Mutational analysis of a nanobody designed against Mini-ribonuclease 3

The binder covers a largely helical surface of Mini-ribonuclease 3 from Erysipelotrichales, where aliphatic and aromatic side chains lie alongside charged ones. It is a 126-residue nanobody that meets this surface with all three binding loops, CDR1 to CDR3. All structures and binding effects described here are computed, not measured.

Target sequence: MRPELINASVLAYLGDSIFEVLVRDYLVKESGFVKPNDLQREAVKYVSASSHAAFMHDMLDEEFFSADEVGTYKRGRNTKGSKNESLDHMHSTGFEAVIGTLYLEENFDRIKVIFERYKQYINNK

Starting binder sequence: EVQLVESGGGLVQPGGSLRLSCAASGRTYLILSLAWYRQAPGKGRELVAGITFLGDTKYADSVKGRFTISRDNAKNTLYLQMNSLRPEDTAVYYCVAQMLNPGGTLSHREEDFDYWGQGTLVTVSS

Computed backbone of the complex, before any changes:
Amino acid sequence: MRPELINASVLAYLGDSIFEVLVRDYLVKESGFVKPNDLQREAVKYVSASSHAAFMHDMLDEEFFSADEVGTYKRGRNTKGSKNESLDHMHSTGFEAVIGTLYLEENFDRIKVIFERYKQYINNK
Amino acid sequence: EVQLVESGGGLVQPGGSLRLSCAASGRTYLILSLAWYRQAPGKGRELVAGITFLGDTKYADSVKGRFTISRDNAKNTLYLQMNSLRPEDTAVYYCVAQMLNPGGTLSHREEDFDYWGQGTLVTVSS
């Protein structure tokens, strides 16, 4: 697959799915929560647009992402959304495009690095 | 869609070894997890071993230390190396694939696998 030829909203669609699988798998295996409602409430901390946006803001300040990843983020952030799309949702789409791109490139090691940093970020806030 | 074709089954003496292969074709970039299930005559299907796209593995207790699952992403091929085979390992072995699904997890439950191969028979007999 050549992610640079793929619409960034499609990359974000893929990345959203991959990231949610990682979050759900982590919470089921590691959180200690057993009730579906508790797992669902905990998952919101990880998959919400506001959490994605906060993470991106701080990690860009820390220069955590490569130049290529920043470029992909900007492509996703700048896609046209609904007329009522929030700034958080725009940034979340950018984050998800990075994940989708890395997945299509089969760069699973980098996805693991990002997810580990993300878990640390969410758990320290 | 994805197609899964198993090979490598056969008749082997107790204590022997076999290597099963599973060739995946089609939309293989959407596969999140591959696994081996087996079904002995008159029994239900059970997980033997699974491997996720991240490389995490899981084994049934009955095969730990004897079986090794691996995958070659460049060839889209899943392997099961089976050593120290026992008569109770006699079964049809199925290659199974879990596809990317919204809201899914990386679990290895039978209902989480979307595609099943036709199976390859392994018979362990003296």

Numbering runs sequentially along each chain and follows no antibody scheme. Each mutant is made from, and compared with, the template, meaning the best design so far.

Binder Phe53 in CDR2, which rests against target Leu22, Tyr103 and Phe108, is changed to Met. The mutation greatly weakens predicted binding. No reliable bound arrangement emerges, suggesting that a flexible chain cannot replace a flat ring in this partly aromatic patch.

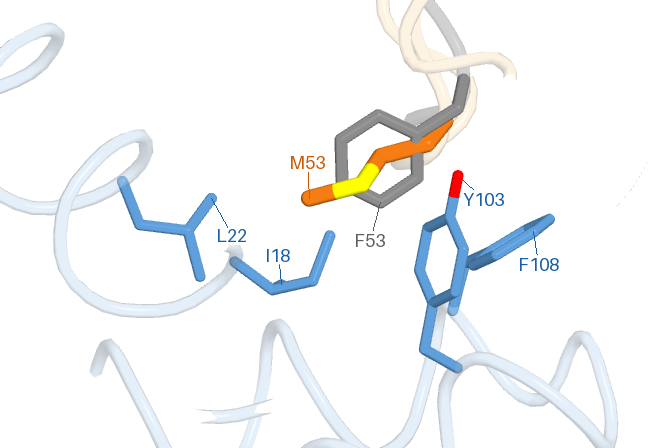
Phe53 to Met, with the old side chain gray, the new one orange, and target Ile18, Leu22, Tyr103 and Phe108 blue. These views use one predicted model apiece and draw its polar contacts as dashes; some don't hold up in repeat predictions, and the text doesn't count them.

Binder Phe53 to Trp offers the same three target residues a larger ring. The change is predicted to destabilize binding. The mutant cannot be placed with confidence; the indole may be too bulky for a site that accommodates Phe.

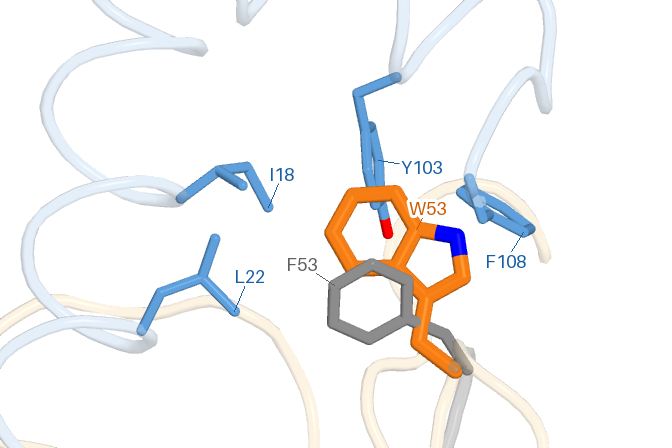
Phe53 to Trp, laid onto the template's pose, with target Ile18, Leu22, Tyr103 and Phe108.

Here binder Tyr29 to Arg is examined. This CDR1 tyrosine touches target Met1 and Leu104 and makes a backbone hydrogen bond to target Tyr103. Predicted binding is essentially unaffected, and the template stays. Arg keeps the hydrogen bond and forms a salt bridge with target Glu106, perhaps offsetting the lost packing. Binder Leu54 also reaches target Phe108, and binder Asp56 pairs with target Lys112.

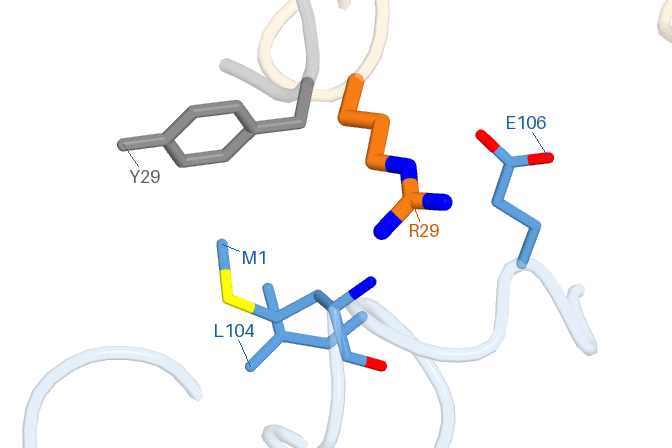
Tyr29 to Arg, with target Met1, Leu104 and Glu106.

Binder Leu106 in CDR3, which lies against target Val21 and Asp25, is changed to Asn. This renders the modelled binder far less sticky toward the target. Its placement becomes uncertain, plausibly because a polar amide is a poor partner for the valine.

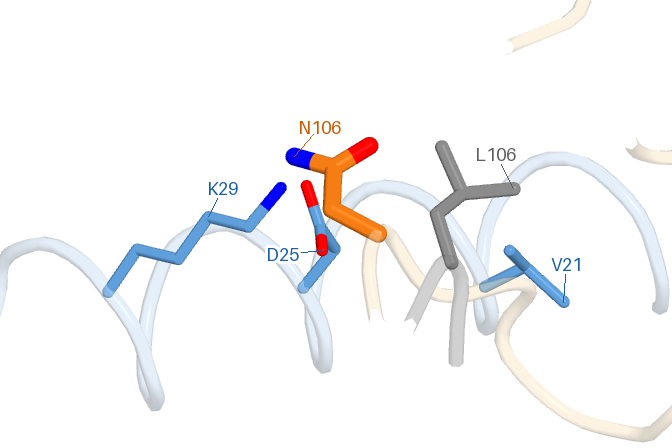
Leu106 to Asn, laid onto the template's pose, with target Val21, Asp25 and Lys29.

Binder Thr52 to Asn alters a CDR2 residue with no persistent target contact. The mutation is predicted to be beneficial, and the mutant becomes the template. Asn52 makes no lasting contact either, but binder Asp56 gains a salt bridge to target Lys112, so the effect may come through loop shape.

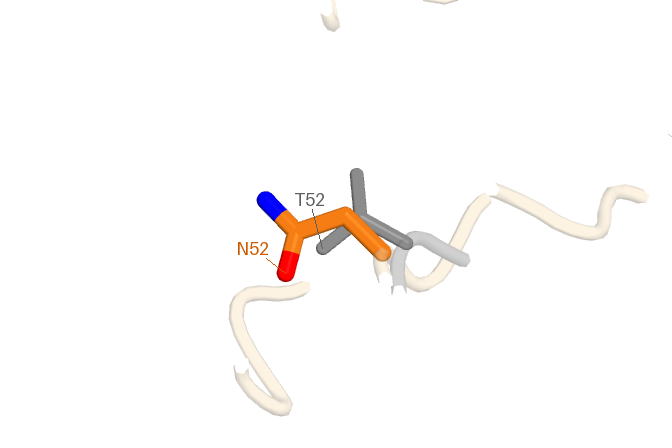
Thr52 to Asn, with no target residue close enough to draw.

Binder Arg109, a CDR3 residue that does not steadily engage the target, is changed to Ala. The binder is expected to bind about as tightly, and the mutation is not kept. Ala109 also lacks a partner, suggesting that this charge contributes little.

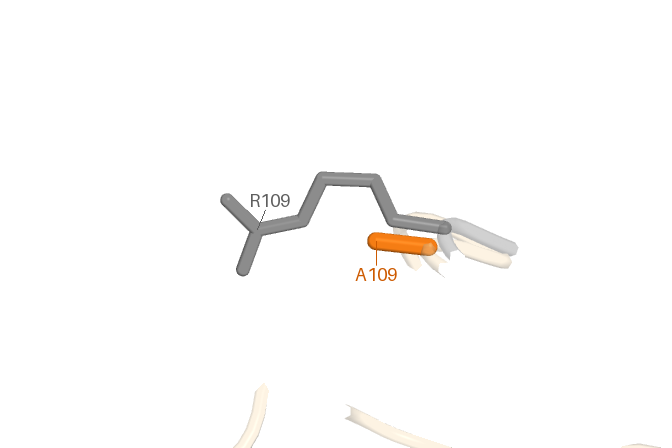
Arg109 to Ala, with no target residue in drawing range.

Binder Leu100 to Val, Leu106 to Pro and Ser107 to Arg are combined in CDR3. Leu100 contacts target Ser17 and Ile18, while Ser107 grazes target Asp25. Leu106 covers target Val21 and Asp25, with backbone hydrogen bonds to target Asp25 and Lys29. The combination sharply weakens predicted binding. No dependable complex results. Proline removes a backbone hydrogen-bond donor and valine shortens the reach, but neither effect is isolated.

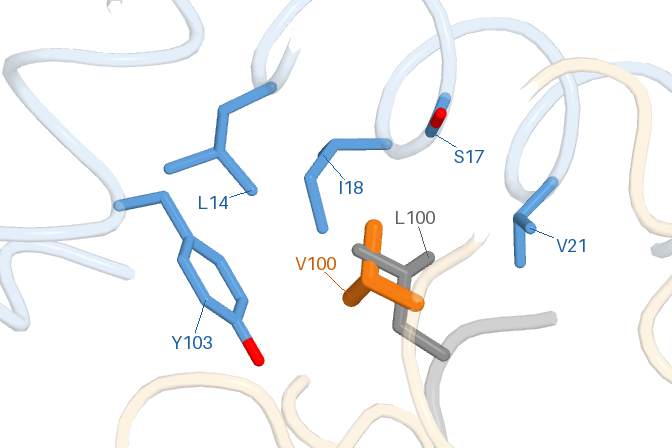
Leu100 to Val, with target Leu14, Ser17, Ile18, Val21 and Tyr103.

Another mutant joins binder Tyr29 to Leu, Leu30 to Gly and Thr105 to Val. Tyr29 touches target Met1 and has a backbone hydrogen bond to target Tyr103, which binder Leu30 brushes; Thr105 in CDR3 leans on target Arg24. The set is computed to be strongly destabilizing for binding. The binding geometry is unresolved. Glycine may loosen CDR1, though any of the mutations could contribute.

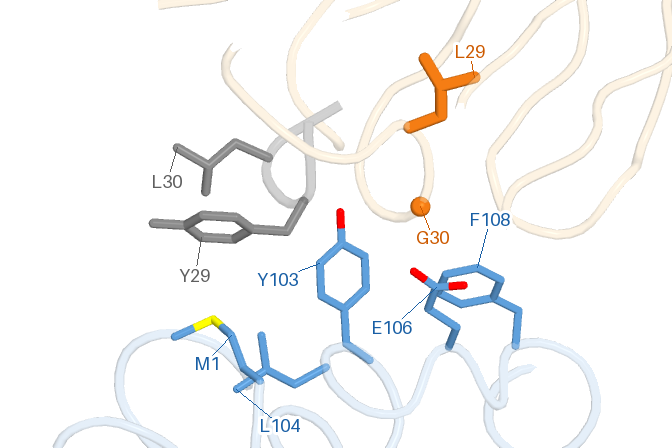
Tyr29 to Leu and Leu30 to Gly, laid onto the template's pose, with target Met1, Tyr103, Leu104, Glu106 and Phe108.

Binder Leu32 to Phe, Leu54 to Ile and Gly103 to Tyr are examined together, one in each loop. Leu32 contacts target Val21 and Tyr103, Leu54 contacts target Leu22 and Lys112, and Gly103 skims target Arg24. Predicted binding is greatly diminished. The model finds no convincing placement, possibly because two added rings crowd the interface.

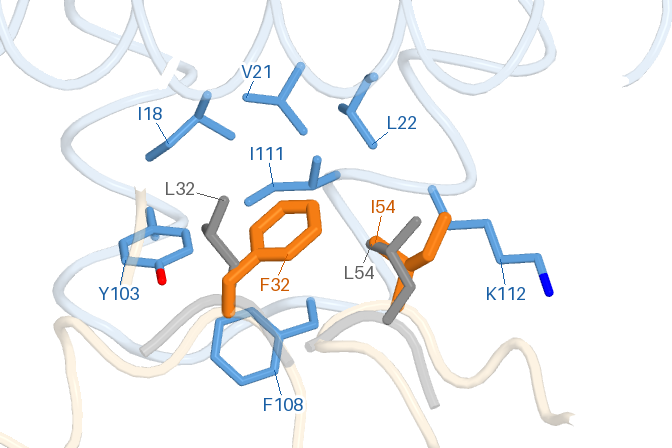
Leu54 to Ile and Leu32 to Phe, with target residues including Val21, Leu22, Tyr103 and Lys112.

Binder Asn101 in CDR3, which only grazes target Val21, is changed to Lys. This makes the modelled binder much stickier toward the target, and the mutation is carried forward. Lys101 has no stable target partner, and the salt bridge from binder Asp56 to target Lys112 disappears. The contacts do not explain the gain.

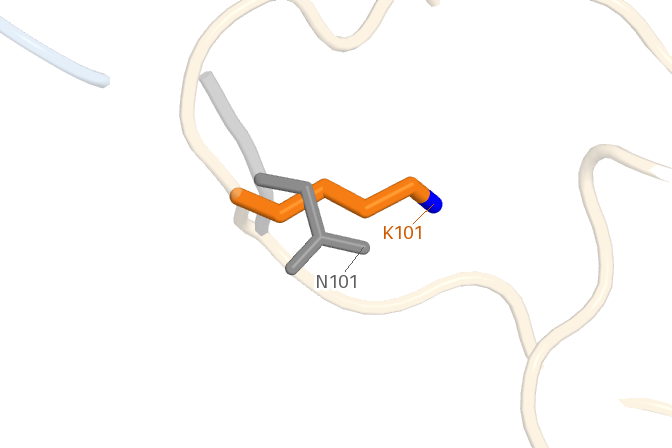
Asn101 to Lys, with no target residue near enough to show.

Binder Ile31 to Leu, Leu54 to Ile and Leu100 to Met are made together. Ile31 in CDR1 lightly touches target Tyr103, Leu54 meets target Lys112 through packing and a backbone hydrogen bond, and Leu100 covers target Ser17 and Ile18. The predicted effect is highly detrimental. No trustworthy arrangement is found. All three replacements remain hydrophobic, so shape probably matters at one or more sites.

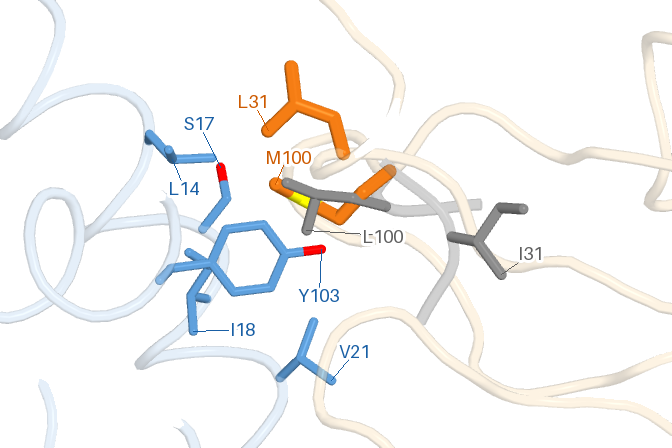
Leu100 to Met and Ile31 to Leu, with target Leu14, Ser17, Ile18, Val21 and Tyr103.

Binder Leu106 to Val shortens the side chain that lies on target Val21 and Asp25. With it, the binder is expected to bind far less tightly. The complex is poorly defined, and hydrophobicity alone appears insufficient without leucine's reach and shape.

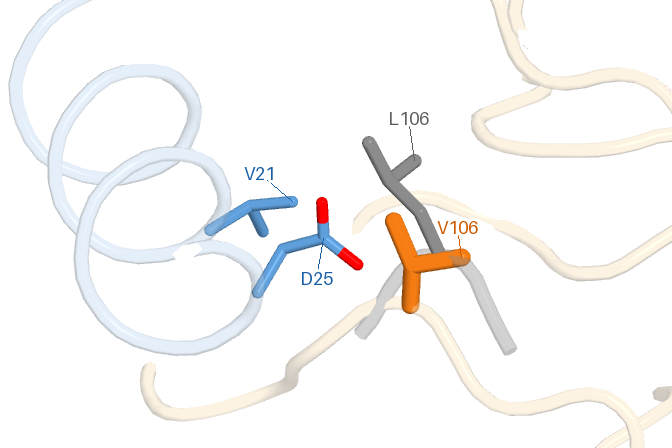
Leu106 to Val, with target Val21 and Asp25.

Binder Gly103 to Asn, Gly104 to Ala and Leu106 to Ile alter one stretch of CDR3. Both glycines brush target Arg24, Gly104 also skims target Val21, and Leu106 contacts target Val21 and Asp25. The mutations greatly weaken predicted binding. New contacts cannot be assigned reliably. The loop may need glycine's freedom, leucine's branching pattern, or both.

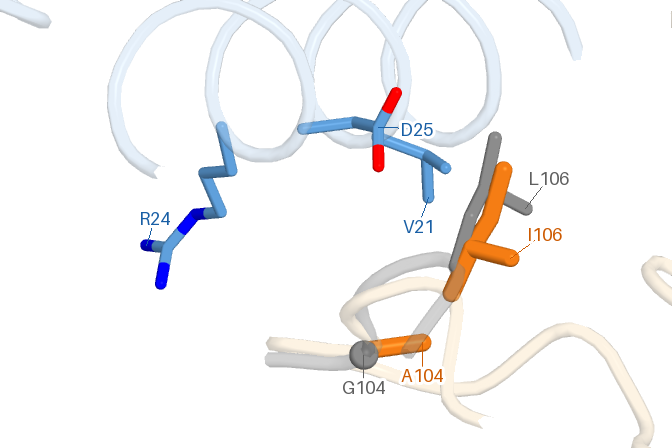
Leu106 to Ile and Gly104 to Ala, with target Val21, Arg24 and Asp25.

Binder Tyr29 to Ser is combined with Lys58 to Glu in CDR2 and Phe113 to Met in CDR3. Only Tyr29 has steady contacts, with target Met1, Tyr103 and Leu104. The set is predicted to destabilize binding. Ser29 keeps the backbone hydrogen bond but loses the packing, and binder Leu32 no longer rests on target Tyr103. Reduced burial is a plausible cause, although the mutations are not separated.

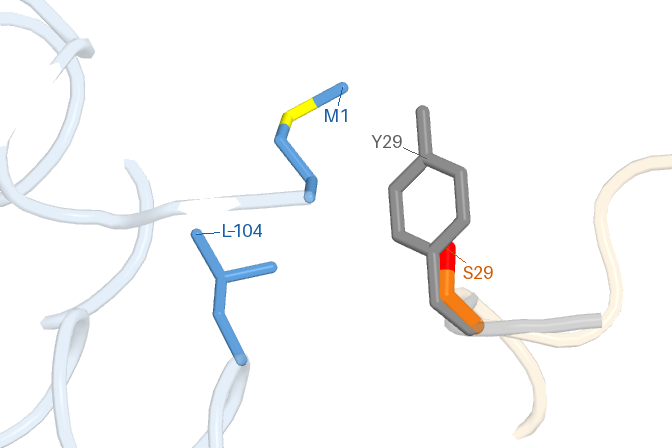
Tyr29 to Ser, with target Met1 and Leu104.

Here binder Thr105 to Val is examined alone, at the contact with target Arg24. Computed binding is diminished. Val keeps that contact, so the loss has no evident source in packing. Because the two residues are similar in shape, the threonine hydroxyl may suit these charged surroundings better than a methyl group.

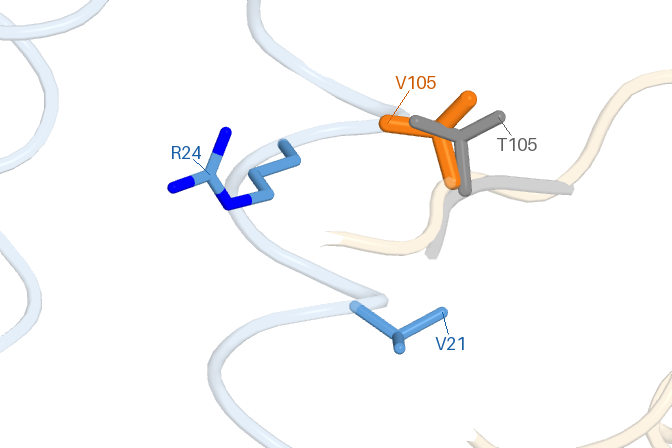
Thr105 to Val, with target Val21 and Arg24.

Binder Lys58 to Glu in CDR2 is joined by Gln98 to Gly and His108 to Val in CDR3, all at positions without persistent target contacts. Together they render the modelled binder stickier, and all three enter the template. The new residues also lack steady partners, but binder Asp56 regains its salt bridge with target Lys112. Target Asp25 gains packing from binder Thr105 and a backbone hydrogen bond with binder Leu106. The loops may settle more favorably, though no single mutation can be credited.

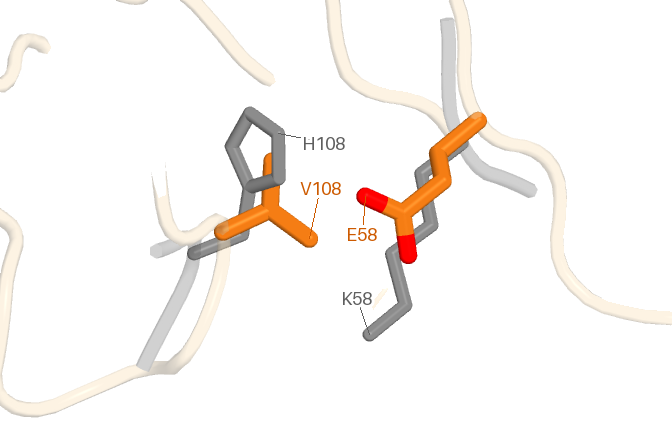
Lys58 to Glu and His108 to Val, with no target residue close enough to draw.

Binder Thr105, now against target Arg24 and Asp25, is changed to Gly. The binder is expected to bind less tightly, and the template stays. Gly105 merely grazes target Val21, and binder Leu106 loses its hydrogen bond to target Asp25. Taken with the Val mutant, this suggests that both bulk and polarity are useful here.

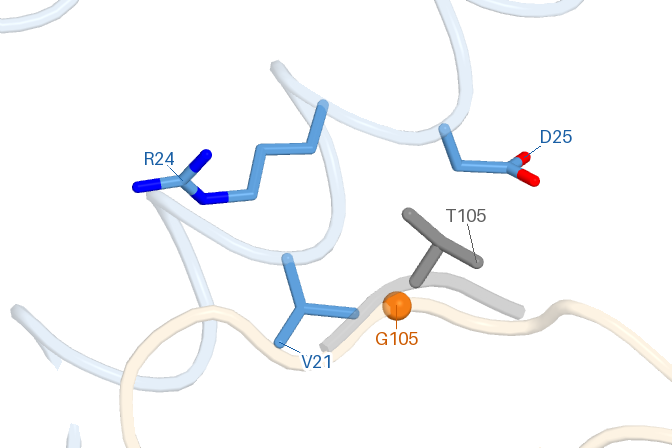
Thr105 to Gly, with target Val21, Arg24 and Asp25.

The best design carries Thr52 to Asn, Lys58 to Glu, Gln98 to Gly, Asn101 to Lys and His108 to Val. It is predicted to bind far better than the starting design, and its interface is modelled with confidence.

Final binder sequence: EVQLVESGGGLVQPGGSLRLSCAASGRTYLILSLAWYRQAPGKGRELVAGINFLGDTEYADSVKGRFTISRDNAKNTLYLQMNSLRPEDTAVYYCVAGMLKPGGTLSVREEDFDYWGQGTLVTVSS

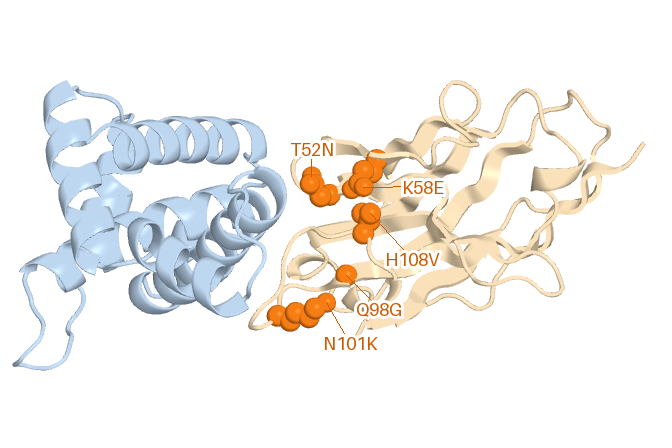
The final complex, with the target pale blue, the binder pale orange, and side chains that differ from the start as orange spheres.

The predictions favor a binder that keeps closely fitted hydrophobic side chains on this surface: Phe53 on target Leu22, Tyr103 and Phe108, and Leu106 on target Val21 and Asp25. Binder Leu32, Leu54 and Leu100 extend that packing, although they are tested only in combinations. Among the polar contacts, binder Thr105 suits target Arg24 and Asp25, which also make backbone hydrogen bonds with binder Gly104 and Leu106, respectively. Binder position 29 accepts Tyr or Arg, each adding side-chain contacts to a backbone bond with target Tyr103. The salt bridge from binder Asp56 to target Lys112 accompanies some gains but appears dispensable.

The predictions disfavor Met or Trp at binder position 53, Asn or Val at 106, and Val or Gly at 105. They favor preserving the direct contacts and varying nearby loop positions that touch the target little or not at all, where every computed improvement arises.